The target is a cytochrome b5 heme-binding domain-containing protein from the Dothideomycetes fungi, possibly a single domain of it.

Target sequence: MVVIKELSQSEVASHNQGKDLWVCIRGYVYDVSNFIEEHPGGEEVLRSFAGKDATEAFEDAAHSEEVTPIMKELIVGKISSLVRVSTF

The starting binder is a helical miniprotein of 66 residues: SPAMLEFLFAIARRLAGRDSEAAREIERLQREFEQSPDADSRETMHATFERLERIFRRWQAKKRAQ

Predicted complex (target, then binder):
């Protein structure tokens, strides 16, 4: 039985520097750390999305099912549903 | 945005392997996209992504067939 790990937005945001880069697209979280190696423009692009929700940028550039096969094997989890906690 | 396609190109090329035929096809597609006068249009980006995904799926199928 395969269970996708639930992650918080703060966990994702902390993976944004050094050799530890995660990206969120359509609620799925991807570990792109192993793709930091230099190609013209590649590292800068990866770092521009690291720790962030890149859903809008992805949908602007691509029309695909929920998870593109290009990134499917990089999944480390999914953003959990937020429960609104109200004070006042 | 064009940055998201550059991101996807980098990942796909690396996964396919530096010296693979698929990586060379992806590199050619990337150069074509970067030289396109319409690179920033949604239509051009979506068409380019479709071609990229097709190359990648073909590579995956060959790898899986052993």
């Amino acid at each position: 039985m395969v269970v996708i790990k639930e992650l918080s937005q703060s966990e994702v945001a902390s993976h944004n520097q050094g050799k530890d880069l995660w990206v969120c697209i359509r609620g799925y979280v991807y570990d792109v750390s192993n793709f930091i190696e230099e190609h013209p423009g590649g590292e800068e692009v990866l770092r521009s999305f690291a720790g962030k929700d890149a859903t809008e940028a992805f949908e602007d550039a691509a029309h695909s099912e929920e998870v593109t096969p290009i990134m499917k094997e990089l999944i480390v989890g999914k953003i959990s549903s937020l429960v609104r906690v109200s004070t006042f | 945005s064009p940055a998201m396609l550059e991101f996807l190109f980098a990942i796909a090329r690396r996964l396919a392997g530096r010296d693979s035929e698929a990586a060379r096809e992806i590199e050619r597609l990337q150069r074509e996209f970067e030289q396109s006068p319409d690179a920033d249009s949604r239509e051009t980006m979506h068409a380019t992504f479709e071609r990229l995904e097709r190359i990648f799926r073909r590579w995956q199928a060959k790898k899986r067939a052993q």

The site is formed mostly by helices and loops. The binder's first helix lies against a hydrophobic patch that includes target F35, L46, F58, I70 and M71, while its third helix follows the more polar stretch from target E59 to P69. All structures and effects on binding here are computed, not measured. Each variant is built on the baseline, the best design so far, and compared with it.

## Variant 1: A3F and L8V

Combining A3F and L8V in the first helix makes predicted affinity fall sharply. Binder A3 only grazes target V45, whereas phenylalanine rests against G42 and V45. At position 8, valine meets target I70 in place of leucine's partners, F58 and M71, and binder M4 loses target F49 and A61. The shorter side chain may underfill the patch, but either mutation could be responsible.

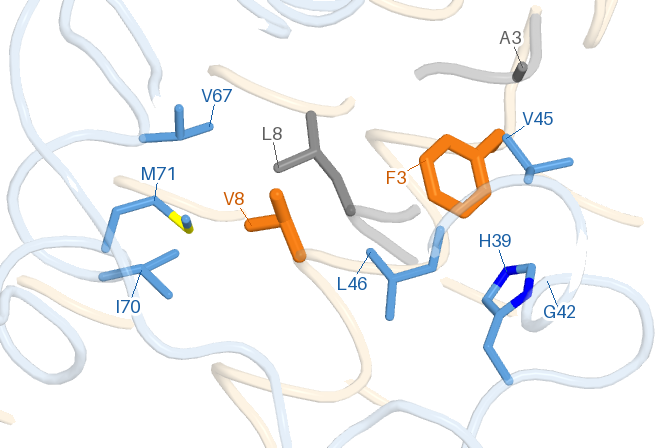
A3F and L8V near target G42, V45, I70 and M71, with old side chains gray, new ones orange and target residues blue. Dashes in these pictures mark polar contacts in a single prediction; the text goes by what most predictions agree on, which may be fewer bonds.

## Variant 2: I11P

The I11P variant ranks far worse. Binder I11 nestles among target F35, I70, M71 and L74, and with proline the binder cannot be placed reliably. Proline lacks the backbone NH that a helix needs, so it probably distorts the first helix as well as removing hydrophobic bulk.

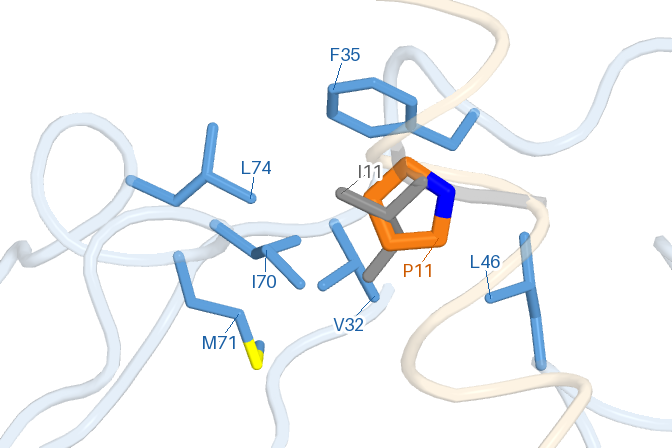
I11P laid onto the baseline pose, among target F35, I70, M71 and L74.

## Variant 3: E53N

With E53N in the third helix, predicted affinity falls. Binder E53 hydrogen-bonds to target S64 and T68 and touches P69, but asparagine keeps only the P69 contact. It is neutral and likely too short to reach those hydroxyl groups. Binder H46 also loses its hydrogen bond to the backbone of target E59.

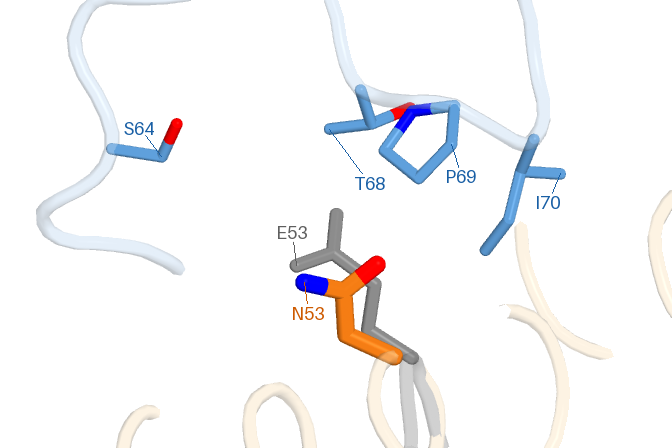
E53N beside target S64, T68, P69 and I70.

## Variant 4: F7W

F7W, in the first helix, ranks worse. The phenylalanine contacts target V32, L46 and M71. Tryptophan keeps L46 but otherwise shifts to target F35, I36, H39, G42 and E43, while binder M4 loses target F49 and binder L15 loses target F35. The larger ring may fit poorly, despite touching more of the surface.

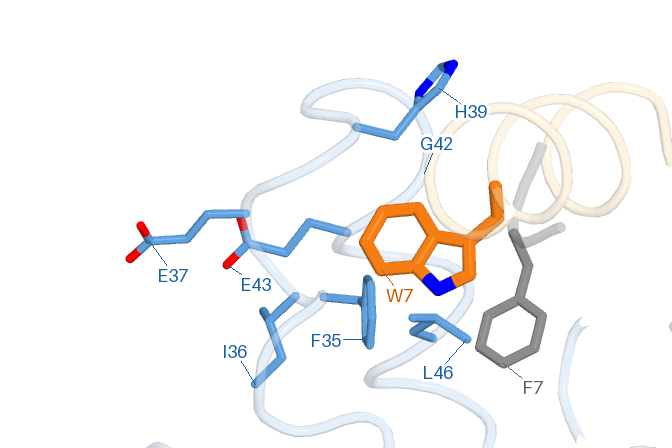
F7W among target F35, H39, G42, E43 and L46.

## Variant 5: R42H and E53I

Together, R42H and E53I lower predicted affinity. Histidine at position 42 still touches target D60, but without arginine's salt bridge. Isoleucine at 53 lies against target P69 and I70 and cannot replace the hydrogen bonds to S64 and T68. Both mutations strip polar interactions from the third helix, and their costs cannot be separated.

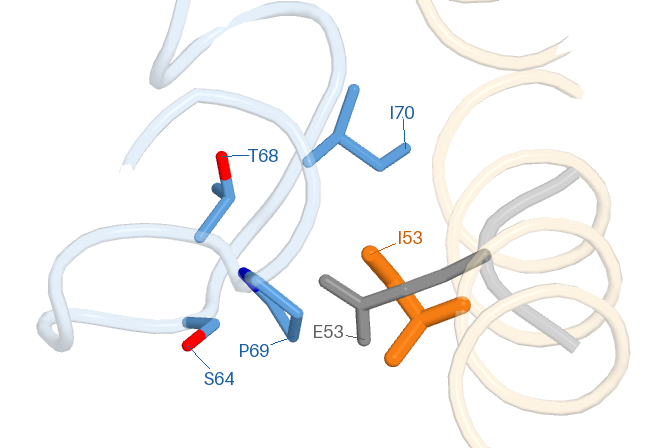
E53I next to target S64, T68, P69 and I70.

## Variant 6: F7M

F7M raises predicted affinity and becomes the baseline. Methionine retains phenylalanine's contacts with target L46 and M71 and gives up V32, while binder M4 now reaches target I25. Taken with F7W, this suggests that a slim, flexible hydrophobic chain settles into this spot more easily than an aromatic ring.

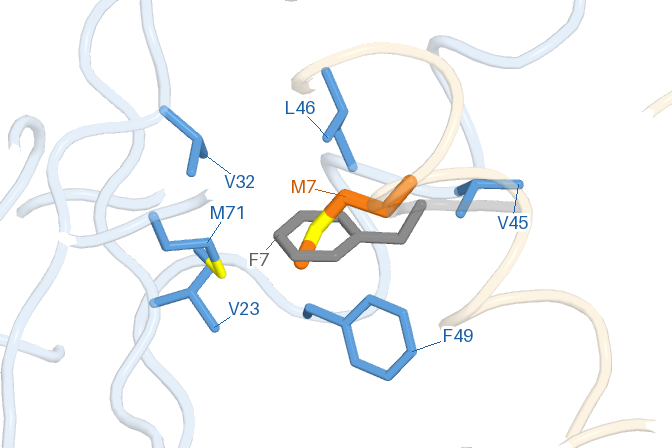
F7M among target V32, L46, F49 and M71.

## Variant 7: L8Q and F56E

Adding L8Q and F56E to the F7M baseline gives a design that ranks far worse. Binder L8 normally sits against target F58 and M71, and binder F56 against target P69 and I70. The variant yields no trustworthy model of the complex. Each mutation puts a polar group at a nonpolar contact, where shedding water is probably costly.

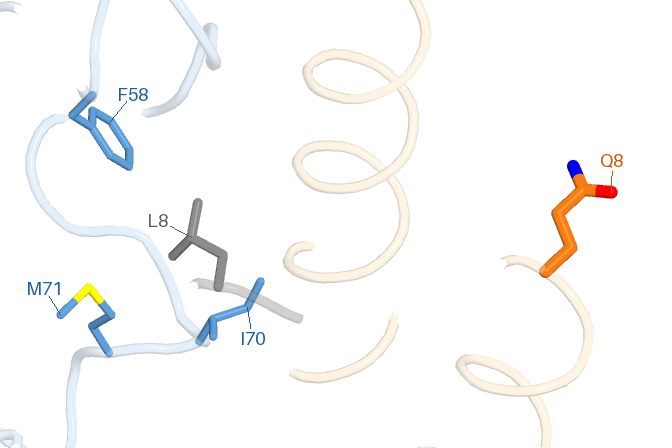
L8Q superimposed on the baseline pose, near target F58, I70 and M71.

## Variant 8: F56D

Predicted affinity falls steeply with F56D alone. The ring that covers target P69 and I70 is gone, and the binder's position becomes uncertain. A short, charged aspartate seems a poor partner for these hydrocarbon side chains, so the similar F56E may well contribute to the preceding result.

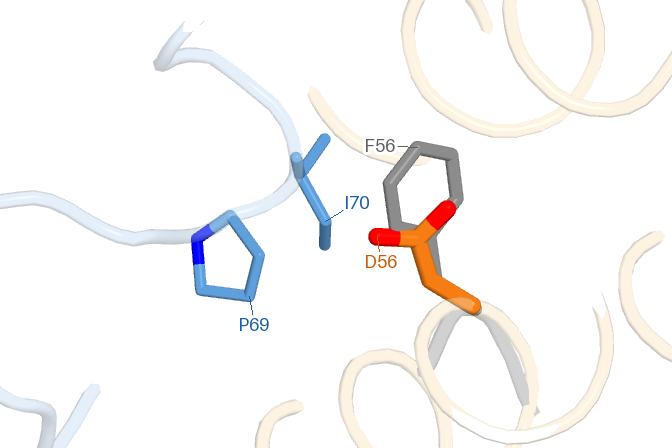
F56D laid onto the baseline pose, facing target P69 and I70.

## Variant 9: A3G and L52Y

The pair A3G and L52Y ranks far worse. In the baseline, binder A3 touches target F49 and binder L52 touches target I70, but the variant has no dependable arrangement to compare. Glycine may loosen the first helix, or tyrosine may crowd the third.

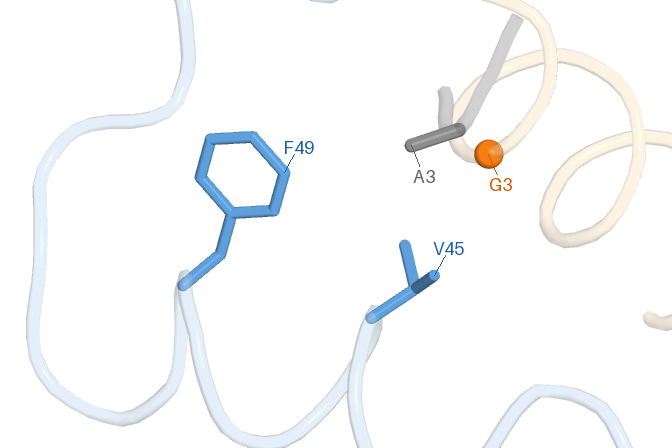
A3G near target V45 and F49.

## Variant 10: F56W

F56W lowers predicted affinity. Tryptophan covers target P69 and I70 as phenylalanine does, and binder E50 gains a hydrogen bond to target H63. However, binder L8, I11 and E53 lose their respective interactions with target F58, I70 and S64. An aromatic ring appears to suit this position better than an acid, but extra bulk may nudge the helices out of place.

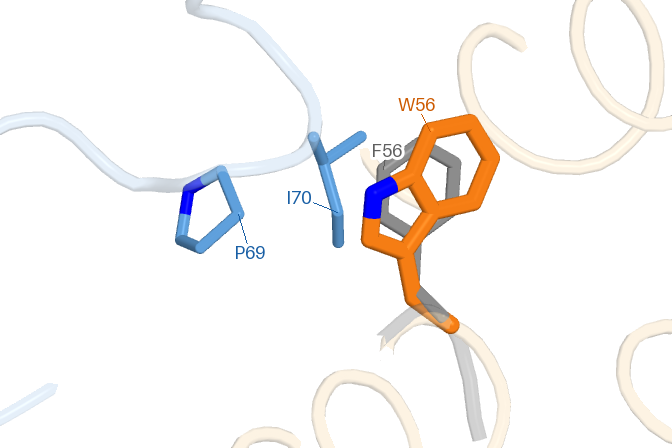
F56W against target P69 and I70.

## Variant 11: R14K

R14K, in the first helix, ranks about the same and is not kept. Like arginine, lysine contacts target F35 and forms a salt bridge with target E38. The hydrogen bond to the backbone of target N34 disappears, as does the one from binder E53 to target S64. A long, positively charged side chain of either kind seems adequate here.

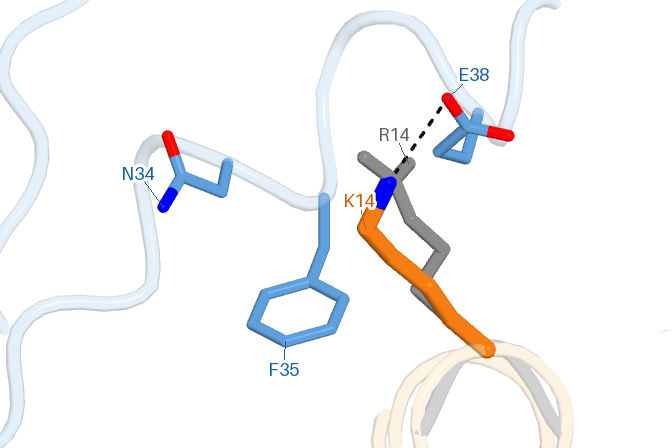
R14K beside target N34, F35 and E38.

## Variant 12: A10L and L15R

With A10L and L15R in the first helix, predicted affinity rises, and both join F7M in the baseline. Position 10 trades alanine's contact with target H39 for leucine's with G42 and L46. Arginine at 15 preserves the contact with target F35, adding a salt bridge to E73 and hydrogen bonds to the backbone of P69 and I70. Binder M7 gains target V45, though binder S1 and M45 lose their interactions with target D60. Fuller hydrophobic packing and new polar pairing could both help, but neither mutation is tested alone.

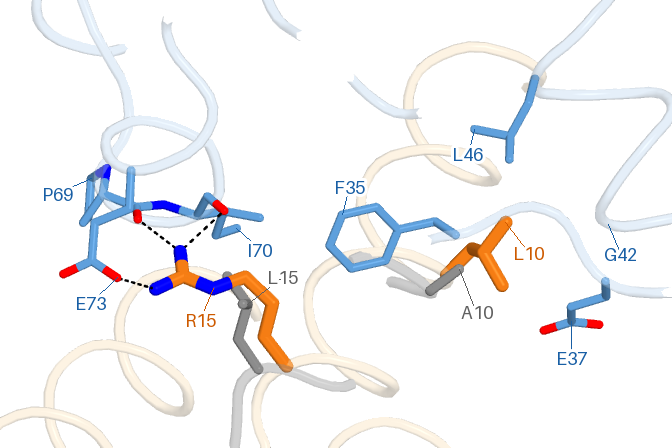
A10L and L15R with target F35, G42, L46, P69, I70 and E73.

## Variant 13: R42M and M45W

Introducing R42M and M45W into the third helix causes a large fall in predicted affinity. Binder R42 forms a salt bridge with target D60 and hydrogen-bonds to the backbone of E59, while binder M45 rests on target A61. No convincing bound structure emerges for the variant. The lost charge, the bulky tryptophan or both may be responsible.

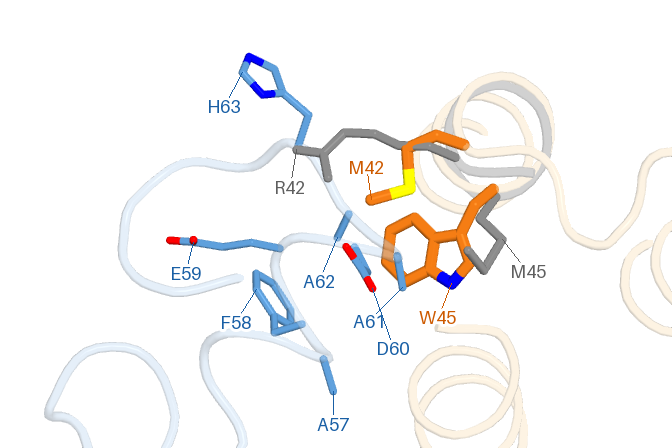
R42M and M45W overlaid on the baseline pose, near target E59, D60 and A61.

## Variant 14: H46F

H46F, also in the third helix, ranks far worse. The histidine hydrogen-bonds to the backbone of target E59 and D60 and lies along A61, A62 and H63. Phenylalanine offers a ring with no hydrogen-bonding nitrogens, which may explain why the binder's placement is no longer clear.

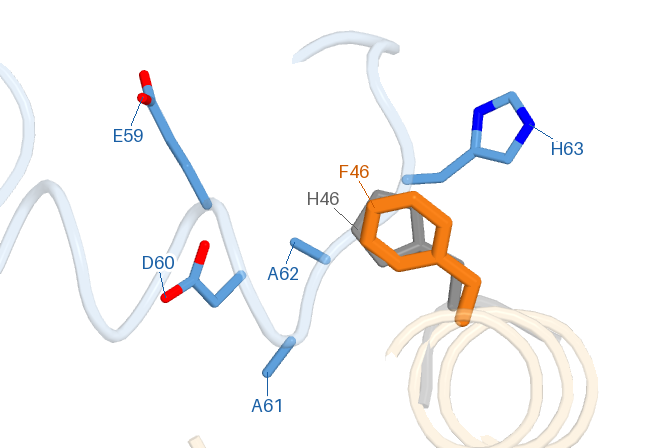
H46F beside target E59 through H63.

## Variant 15: A22T

A22T leaves predicted affinity essentially unchanged, so the baseline stays. Position 22 is in the binder's second helix, where neither alanine nor threonine makes lasting contact with the target.

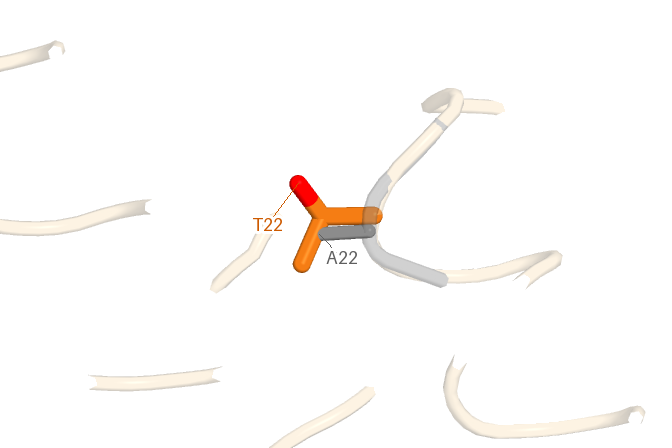
A22T, with no target residue close enough to draw.

## Variant 16: H46M

With H46M, predicted affinity falls sharply. The histidine that engages target E59 through H63 is gone, and the complex cannot be modelled with confidence. A flexible hydrophobic chain thus fares much like the rigid phenylalanine, suggesting that this position depends on histidine's hydrogen bonds.

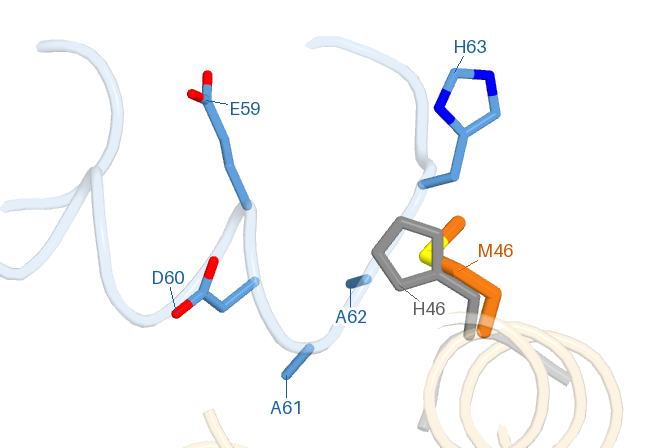
H46M laid onto the baseline pose, beside target E59 through H63.

## The final design and what the predictions favor

The best design carries F7M, A10L and L15R. It ranks far better than the start, and its interface is predicted with confidence.

Final sequence: SPAMLEMLFLIARRRAGRDSEAAREIERLQREFEQSPDADSRETMHATFERLERIFRRWQAKKRAQ

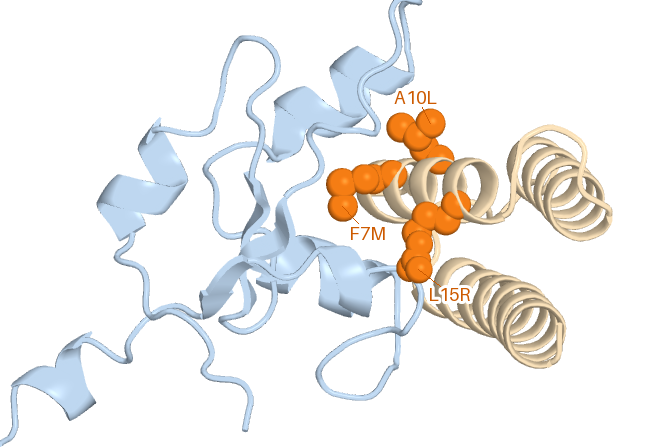
The final complex, with the target pale blue, the binder pale orange and the side chains changed by F7M, A10L and L15R as orange spheres.

On the binder's first helix, the predictions favor a well-fitted hydrophobic face: M4, M7, L8, L10 and I11 spread across target F35, L46, F58, I70 and M71. Methionine is preferred to either aromatic residue tried at position 7. Positive charge suits the edge of this face, with arginine or lysine at 14, and arginine at 15 reaching target E73, although the evidence for binder R15 is shared with L10.

On the third helix, they favor specific polar partners: binder R42 for target D60, binder H46 for the backbone of target E59 and D60, and binder E53 for target S64 and T68. Alongside these, binder F56 provides a suitably sized nonpolar cover for target P69 and I70.

The predictions argue against proline at binder position 11, tryptophan at 7 or 56, an acid at 56, and replacements that remove the hydrogen bonds of H46 or E53. Mutations at binder positions 3, 8, 42, 45 and 52 rank worse too, but are tried only in pairs, so their individual effects remain uncertain.